Antibody Fv variants against a DUF1330 domain-containing protein

The site on this DUF1330 domain-containing protein poses a mixed chemical problem. It is a largely helical surface where proline, alanine and serine lie among acidic and basic side chains, so an antibody has to cover the small residues without stranding the charges away from water.

Target sequence: MCYNSEQCSSPSADQFPGKEETDMSAYLITDVEITDESLYAQFREQVTPVIESHGGRFVARGGEIEVNEGAWAPKRIAIMEFDSMERIRSFLASPEFKALNDIRTRSSNINIVLVDGV

Starting Fv: VH: EVQLVESGGGLVQPGRSLRLSCTASGFTFSDAGMSWVRQAPGKGLEWVAEIVKFFKKIHTEYAESVKGRFTISRDDSKSIVYLQMNSLRTEDTALYYCTRVLIEEREGRPAVSFLMDVWGKGTTVTVSS VL: DIQMTQSPSSVSASVGDRVTITCRASQSVNSYLNWYQQKPGKAPKLLIYAANRLQSGVPSRFSGSGSGTDFTLTISSLQPEDFASYFCQQDNSYPYTFGGGTKVEME

Predicted starting complex, target first:
Amino acid sequence: MCYNSEQCSSPSADQFPGKEETDMSAYLITDVEITDESLYAQFREQVTPVIESHGGRFVARGGEIEVNEGAWAPKRIAIMEFDSMERIRSFLASPEFKALNDIRTRSSNINIVLVDGV
Amino acid sequence: EVQLVESGGGLVQPGRSLRLSCTASGFTFSDAGMSWVRQAPGKGLEWVAEIVKFFKKIHTEYAESVKGRFTISRDDSKSIVYLQMNSLRTEDTALYYCTRVLIEEREGRPAVSFLMDVWGKGTTVTVSS
Amino acid sequence: DIQMTQSPSSVSASVGDRVTITCRASQSVNSYLNWYQQKPGKAPKLLIYAANRLQSGVPSRFSGSGSGTDFTLTISSLQPEDFASYFCQQDNSYPYTFGGGTKVEME
């Protein structure tokens, strides 16, 4: 997209290519243990627009979890869909996300997984 | 040849102000990020401030020790980055380097790197009563 | 802030030696770890970025490894021009932070 080059300069109506017909999305999945509720709420409020500006869209965010089998006991799951693994990596490398890393690590223990879609 | 030349350093008393300038040449200045890093005499390096463009936005960040007192800015028409230093303290005494921040994109992780790839020779700031 | 701890603080070595410098971060910096060389009276020079990527123009005897909290800079065969101080730096989180440095000096 426009993130990395001048080739993205100024198409007036559509500055982002659409997804291909094959739906080759990628997913950012988090399992979060909140350790400071007040700070985490601030982090959540601040990170949401950064995710959206990088093309992320929430598929699930802190919904009720039912553990059906196995030893994994997730606390709070979020699933975010992006157009590609590269878009996720770009978001994670952004100055905007780097600026939020301190409040994130002071407010939570988080596991982050990136997975390519089909 | 890519060059960064700092100026504006000197001896000042605590509480006073000083503005550093860094003049850039040999590259397209408006496309690059810029930062300031300082080194106290006989000490290690301390990052001070950064001004970069990412996703069409100008982003500035500061070390906690200088936040609220220092301001980084740039004048693309003159190819100059500035560091306005207010309320100077003795612990601000250092050699101040200007650096270029090259934004490098590639496959893998990290997908984007912010590289301080070119450094000036520095300008000395001494804060002493 | 993320504290970066380098070891050793100094090493005496001879031309031809393999030199290894370590850097430990107080919390994960993933692969956002850079290495710089600084000679007396000179500005730092970028050697390695993203933990293991060699900057253009840097000799292949320099290499970086590690991820997360533990990182290593290796000089496979020390040359006379490699006697200098070396610094690691993380750019995972603001503020960016440097290690305290490792001085590589002639034995």
């Amino acid at each position: 997209m426009c993130y990395n080059s001048e080739q993205c300069s100024s198409p007036s109506a559509d500055q982002f290519p659409g997804k291909e017909e094959t739906d080759m999305s990628a997913y950012l999945i988090t399992d979060v243990e909140i350790t400071d509720e007040s700070l985490y709420a601030q982090f959540r409020e601040q990170v949401t627009p950064v995710i959206e500006s990088h093309g992320g869209r929430f598929v699930a965010r802190g919904g009720e979890i039912e553990v059906n089998e196995g030893a994994w006991a997730p606390k709070r799951i979020a699933i975010m869909e992006f157009d590609s693994m590269e878009r996720i990596r770009s978001f994670l490398a952004s100055p905007e996300f780097k600026a939020l890393n301190d409040i994130r690590t002071r407010s939570s223990n988080i596991n982050i997984v990136l997975v390519d879609g089909v | 040849e890519v060059q960064l030349v700092e100026s504006g350093g000197g001896l000042v008393q605590p509480g006073r102000s000083l503005r550093l300038s860094c003049t850039a040449s040999g590259f397209t200045f408006s496309d690059a990020g810029m930062s300031w890093v300082r080194q106290a005499p006989g000490k290690g390096l301390e990052w001070v401030a950064e001004i970069v463009k990412f996703f069409k936005k100008i982003h500035t960040e500061y070390a906690e020790s200088v936040k609220g007192r220092f301001t980084i800015s740039r004048d693309d028409s003159k190819s100059i980055v500035y560091l306005q230093m207010n309320s100077l303290r003795t612990e601000d005494t250092a050699l101040y380097y200007c650096t270029r921040v090259l934004i490098e994109e590639r496959e893998g992780r990290p997908a984007v790197s912010f590289l301080m790839d070119v450094w000036g020779k520095g300008t000395t700031v001494t804060v002493s009563s | 802030d993320i504290q970066m701890t380098q070891s050793p603080s100094s090493v005496s070595a001879s031309v031809g030696d393999r030199v290894t410098i370590t850097c430990r971060a107080s919390q994960s910096v993933n692969s956002y770890l850079n290495w710089y060389q600084q000679k007396p009276g000179k500005a730092p020079k970028l050697l390695i970025y993203a933990a293991n990527r060699l900057q253009s123009g840097v000799p292949s005897r320099f290499s970086g490894s590690g991820s997360g909290t533990d990182f290593t800079l290796t000089i496979s065969s020390l040359q006379p021009e490699d006697f200098a101080s070396y610094f690691c730096q993380q750019d995972n989180s603001y503020p960016y932070t440097f290690g305290g440095g490792t001085k590589v000096e002639m034995e």

All structures and outcomes here are computed predictions, plausible but untested by experiment. Antibody residues carry H: or L: for the heavy or light chain and are numbered sequentially along each chain; target residues have no prefix. Each mutant is compared with the parent sequence, the best design up to that point.

1. H:F54->V and H:K56->M both lie in CDR-H2, where H:F54 rests against S94 and P95 and H:K56 has no lasting target contact. The mutant is far inferior by the score, and the model cannot place it reliably. Valine may be too short to replace the ring, though this pair does not separate the two substitutions.

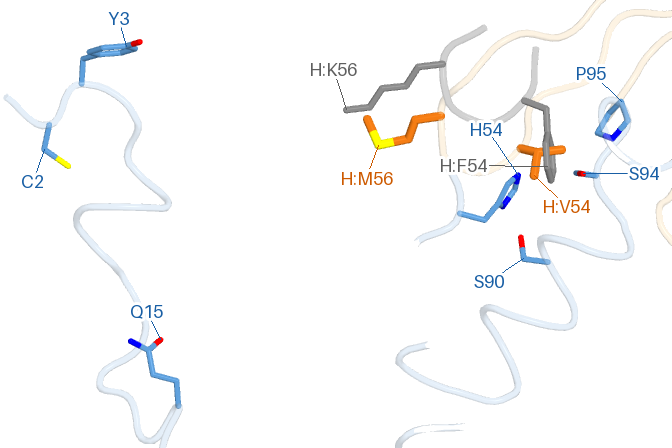
H:F54->V and H:K56->M near S90, S94 and P95, with old side chains gray, new ones orange and target residues blue. Here and below, any dashes link polar atoms that lie close in one sampled model; the text goes by what most predictions agree on, which may be fewer bonds.

2. H:E105->K reverses a CDR-H3 charge that only grazes Y3. Predicted binding is essentially unchanged, and the parent sequence stays. The lysine forms a salt bridge with E86, while a shift in pose brings H:F55 against S90 and lets L:Q27 hydrogen-bond to D102. The cost of desolvating the polar groups may cancel these gains.

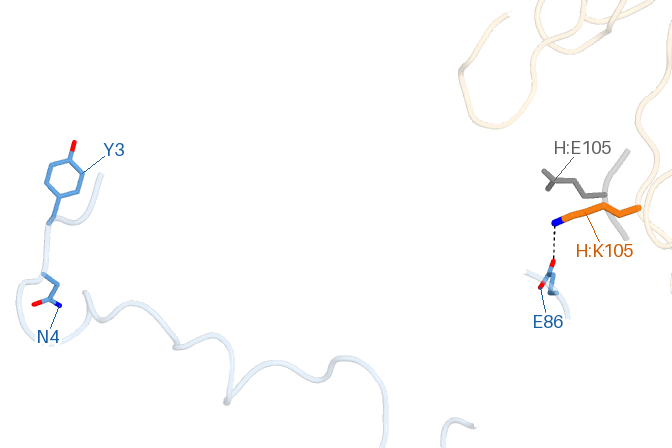
H:E105->K with Y3, N4 and E86.

3. H:K56->M, at a position without a stable partner, is paired with L:S93->Y in CDR-L3, where the serine hydrogen-bonds to N101. The mutant is about level by the score and is not kept. The methionine remains unengaged, and the tyrosine lies across N101, D102 and T105, apparently an even trade of a hydrogen bond for packing.

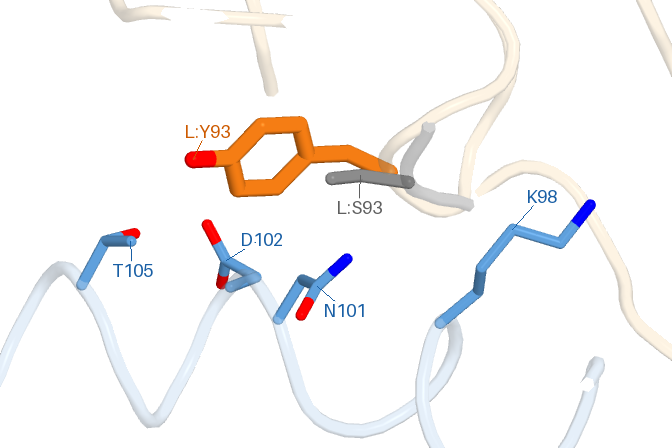
L:S93->Y with N101, D102 and T105.

4. H:F54->V removes the ring from S94 and P95, and H:E105->R replaces the glutamate that brushes Y3. Binding is predicted to be much weaker, with no dependable pose. The valine is shared with mutant 1, which makes it the likelier cause.

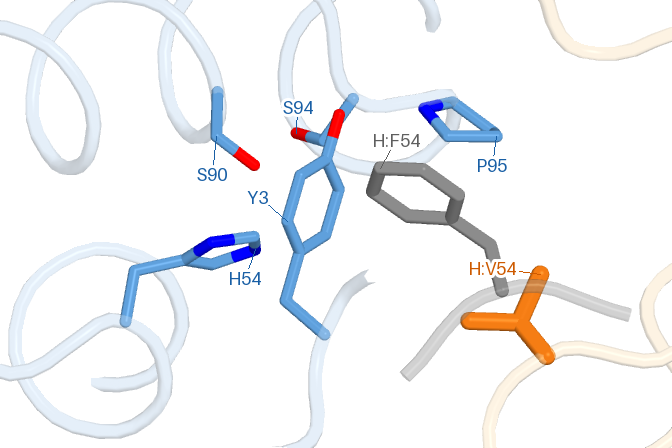
H:F54->V laid onto the parent pose, with S90, S94 and P95.

5. H:F54->W alone enlarges the ring over S94 and P95. This mutant is predicted to bind more tightly and becomes the parent sequence. The indole covers S90, A93, S94 and P95 and hydrogen-bonds to the S90 backbone, so a broader face and a ring NH probably explain the gain. As the pose adjusts, L:Q27 and L:S93 reach D102, and H:F55 leaves the target's H54.

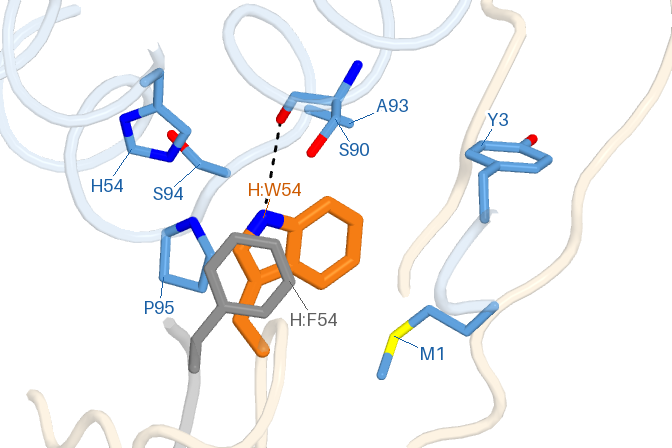
H:F54->W with S90, A93, S94 and P95.

6. H:K53->I changes a CDR-H2 residue with no persistent contact, and H:F114->W enlarges a CDR-H3 ring lying on P95 and K98. The result is inferior by the score. The tryptophan keeps that packing and hydrogen-bonds to the A93 backbone, but the pose moves: H:W54 and H:F55 meet the target's H54, and K98 exchanges its hydrogen bond with L:Y96 for one with the L:D91 backbone. These contacts do not clearly explain the decline.

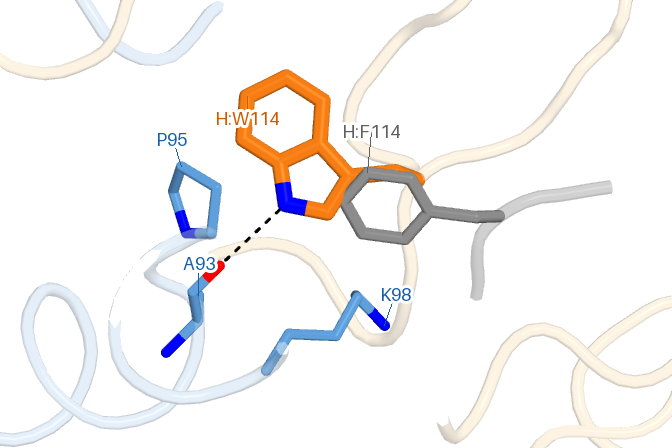
H:F114->W with A93, P95 and K98.

7. H:E105->F replaces a glutamate now packed against Y3, and L:S28->H replaces a CDR-L1 serine that skims T105. The pair is predicted to bind far more weakly. Neither new side chain holds a target contact. Exposing a phenyl ring may be costly, but the size of the drop is unexplained.

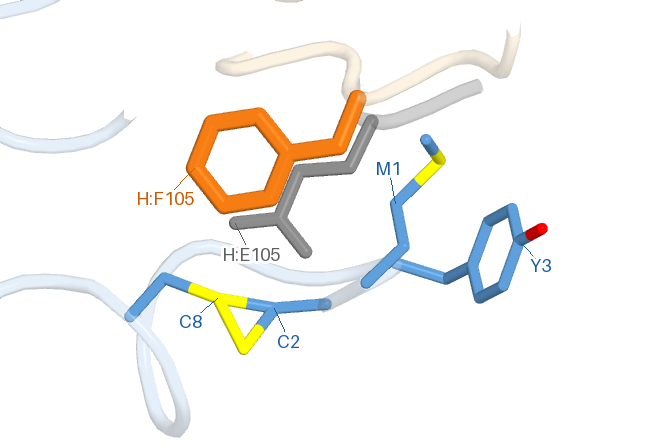
H:E105->F with C2, Y3 and C8, the parent laid onto the mutant pose.

8. H:F55->D removes a CDR-H2 ring that touches C2 and S90, while H:E105->R removes the glutamate against Y3. The mutant is superior by the score, and both substitutions pass into the parent sequence. The pose shifts, yet neither new residue steadily engages the target, so the contacts offer no explanation and neither can be credited alone.

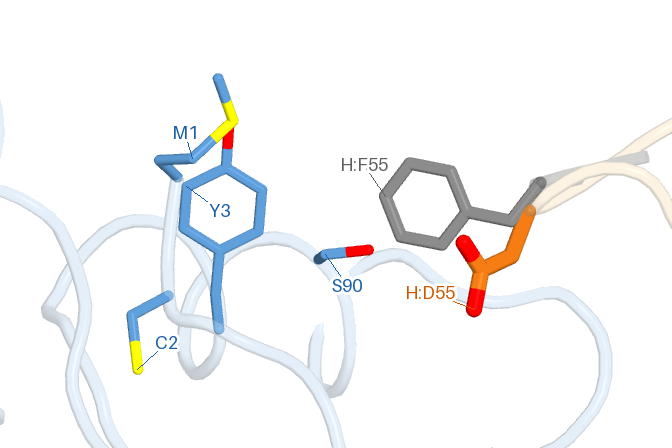
H:F55->D with C2, Y3 and S90.

9. H:H59->M alters the CDR-H2 histidine lying against P95 and E96, and L:S93->D alters the serine against D102. Predicted binding is much weaker, and no convincing complex emerges. Repulsion between the new aspartate and D102 is plausible, although losing the histidine may also matter.

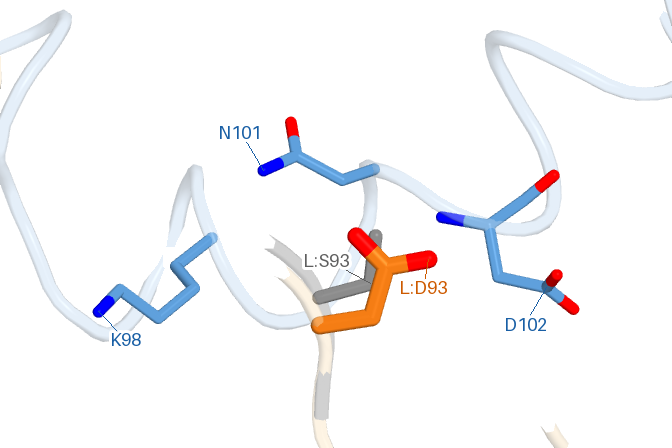
L:S93->D with K98, N101 and D102.

10. H:F114->K puts a flexible cation in place of the phenyl ring on P95. By the score it is far inferior, and its placement is uncertain. This single substitution suggests that the proline needs nonpolar cover here; a positive charge near K98 could add to the penalty.

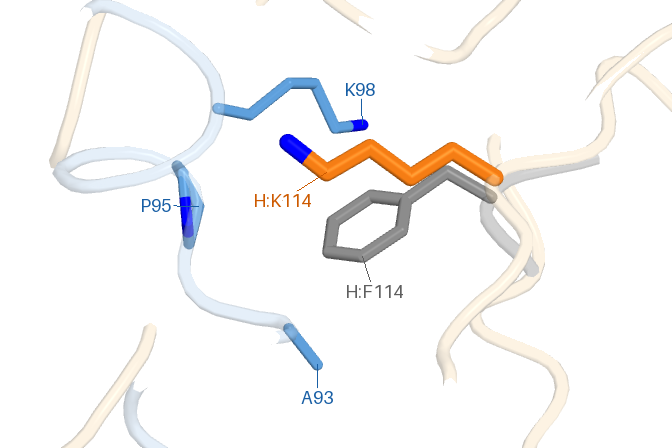
H:F114->K laid onto the parent pose, with A93, P95 and K98.

11. H:H59->V shortens the residue on P95 and E96, and L:Q27->T shortens a CDR-L1 glutamine that hydrogen-bonds to D102 and leans on T105. The mutant is predicted to bind more weakly. Valine retains only P95, and threonine loses D102 and scarcely reaches T105. Lost reach at either position could be responsible.

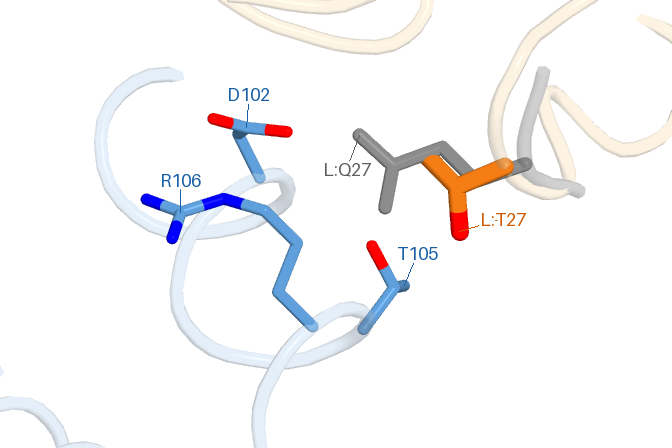
L:Q27->T with D102, T105 and R106.

12. H:F114->Q replaces the ring on P95 with an amide, and L:N92->D makes an acid of a CDR-L3 residue whose contact is a backbone hydrogen bond to N101. The combination is far inferior by the score and has no well-defined pose. Like mutant 10, it fits a need for nonpolar contact with P95, though the aspartate may contribute.

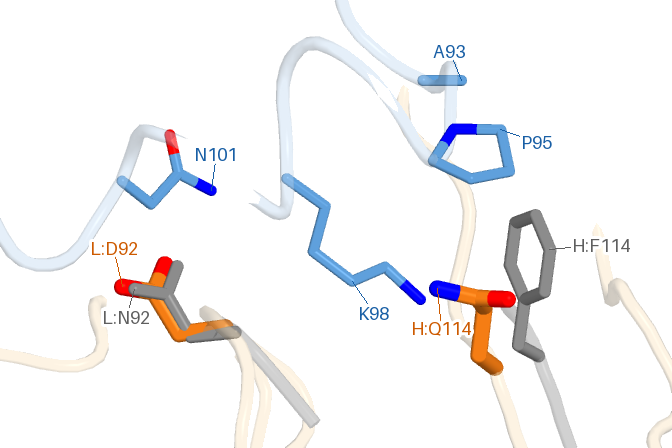
H:F114->Q and L:N92->D laid onto the parent pose, with P95, K98 and N101.

13. H:W54->F exchanges the indole that covers S90, A93, S94 and P95 and bonds to the S90 backbone, while L:S93->N changes the serine beside D102. Much weaker binding is predicted. Phenylalanine covers the same residues without the hydrogen bond, and asparagine touches N101 and D102. Elsewhere L:Q27 leaves T105 and the L:D91 backbone bonds to K98. Given mutant 5, losing the indole probably accounts for part of the fall.

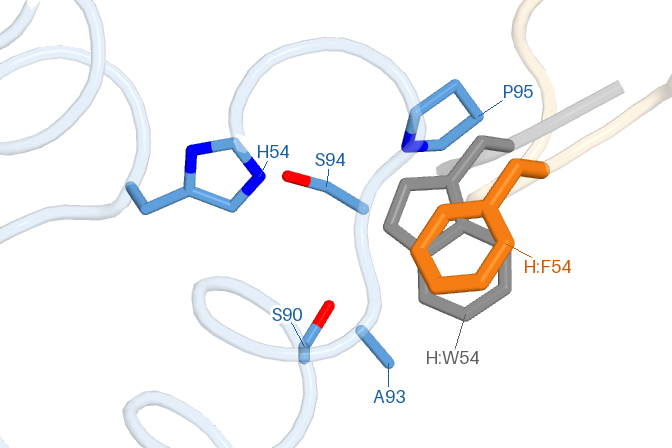
H:W54->F with S90, A93, S94 and P95.

14. H:V112->Y enlarges a CDR-H3 residue touching A93, and L:N92->R lengthens the residue with the backbone hydrogen bond to N101. The mutant is superior by the score and becomes the parent sequence. Tyrosine lies against R89 and A93 and hydrogen-bonds to E86. Arginine keeps the backbone bond, packs along N101 and hydrogen-bonds to T105. In the shifted pose H:R105 forms a salt bridge with E86 and H:A111 meets R89. Together these gains seem to outweigh placing L:R92 near R104 and H:R105 near R89.

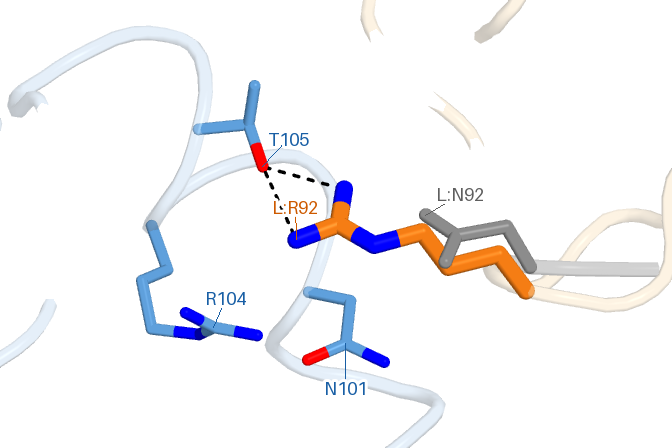
L:N92->R with N101, R104 and T105.

15. H:W54->P removes the indole bonded to S90 and spread over A93, S94 and P95. L:Y94->F takes the hydroxyl from a CDR-L3 ring contacting P95, K98 and A99. This mutant is predicted to bind far more weakly and cannot be positioned with confidence. Proline is the stronger suspect, since it gives up the aromatic face and constrains the loop, but its effect is not isolated.

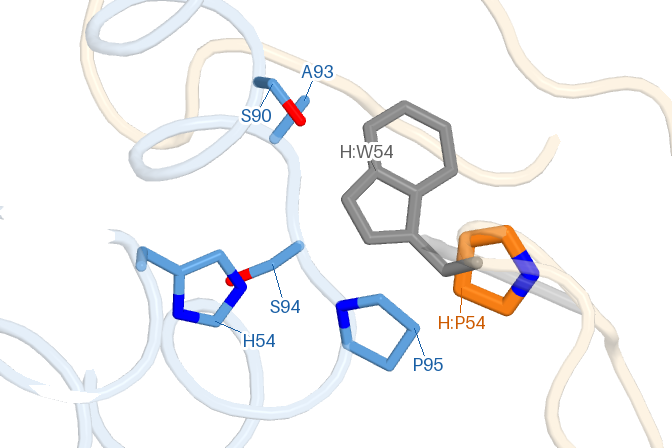
H:W54->P laid onto the parent pose, with S90, A93, S94 and P95.

16. H:R105->E reverses the charge paired with E86 and close to R89, and H:Y112->R replaces the tyrosine that bonds to E86 and rests on R89 and A93. The mutant is far inferior by the score, with no trustworthy pose. It probably sets an acid against E86 and a base against R89, and either could be damaging.

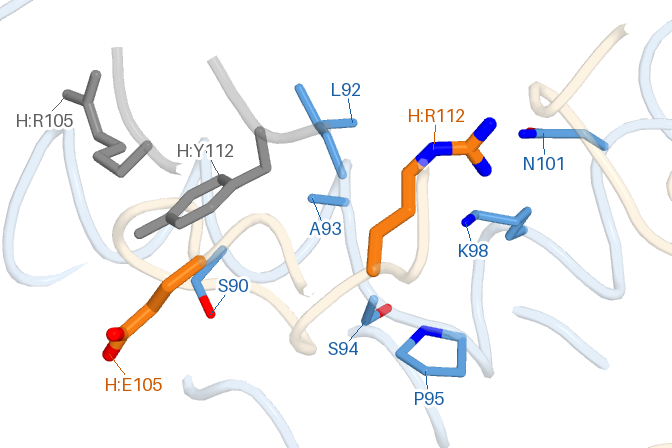
H:R105->E and H:Y112->R laid onto the parent pose, with S90, A93 and P95.

The best design of the series is mutant 14, which carries H:F54->W, H:F55->D, H:E105->R, H:V112->Y and L:N92->R. It is far superior to the starting Fv by the score, and its interface is modelled with confidence.

Final Fv: VH: EVQLVESGGGLVQPGRSLRLSCTASGFTFSDAGMSWVRQAPGKGLEWVAEIVKWDKKIHTEYAESVKGRFTISRDDSKSIVYLQMNSLRTEDTALYYCTRVLIERREGRPAYSFLMDVWGKGTTVTVSS VL: DIQMTQSPSSVSASVGDRVTITCRASQSVNSYLNWYQQKPGKAPKLLIYAANRLQSGVPSRFSGSGSGTDFTLTISSLQPEDFASYFCQQDRSYPYTFGGGTKVEME

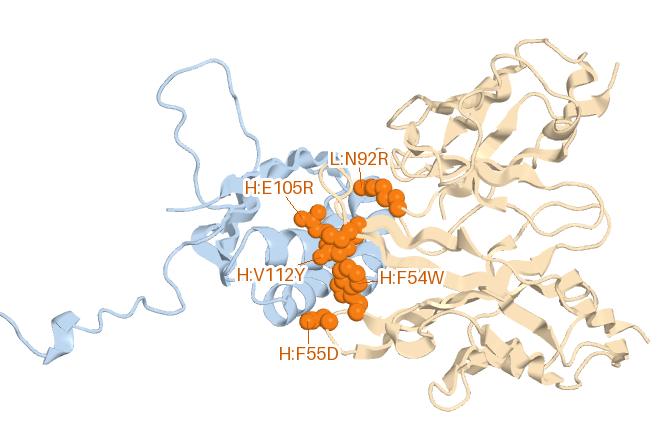
The whole final complex, with the target pale blue, the antibody pale orange and side chains that differ from the start as orange spheres.

The predictions favor a ring-lined enclosure for P95, built from H:W54, H:H59, H:F114 and L:Y94, with H:V52 alongside. The clearest preferences, supported by single substitutions, are tryptophan at H:54, where it can also hydrogen-bond to S90, and phenylalanine over lysine at H:114.

Around that core they favor long side chains with polar tips: H:R105 and H:Y112 toward E86, L:R92 toward N101 and T105, L:Q27 toward D102, and L:Y96 toward K98. These assignments are less certain, resting mostly on paired substitutions or on modelled contacts alone. The choices to avoid appear to be small residues at H:54, polar ones at H:114, shorter side chains at H:59 and L:27 together, and acids facing E86 or D102.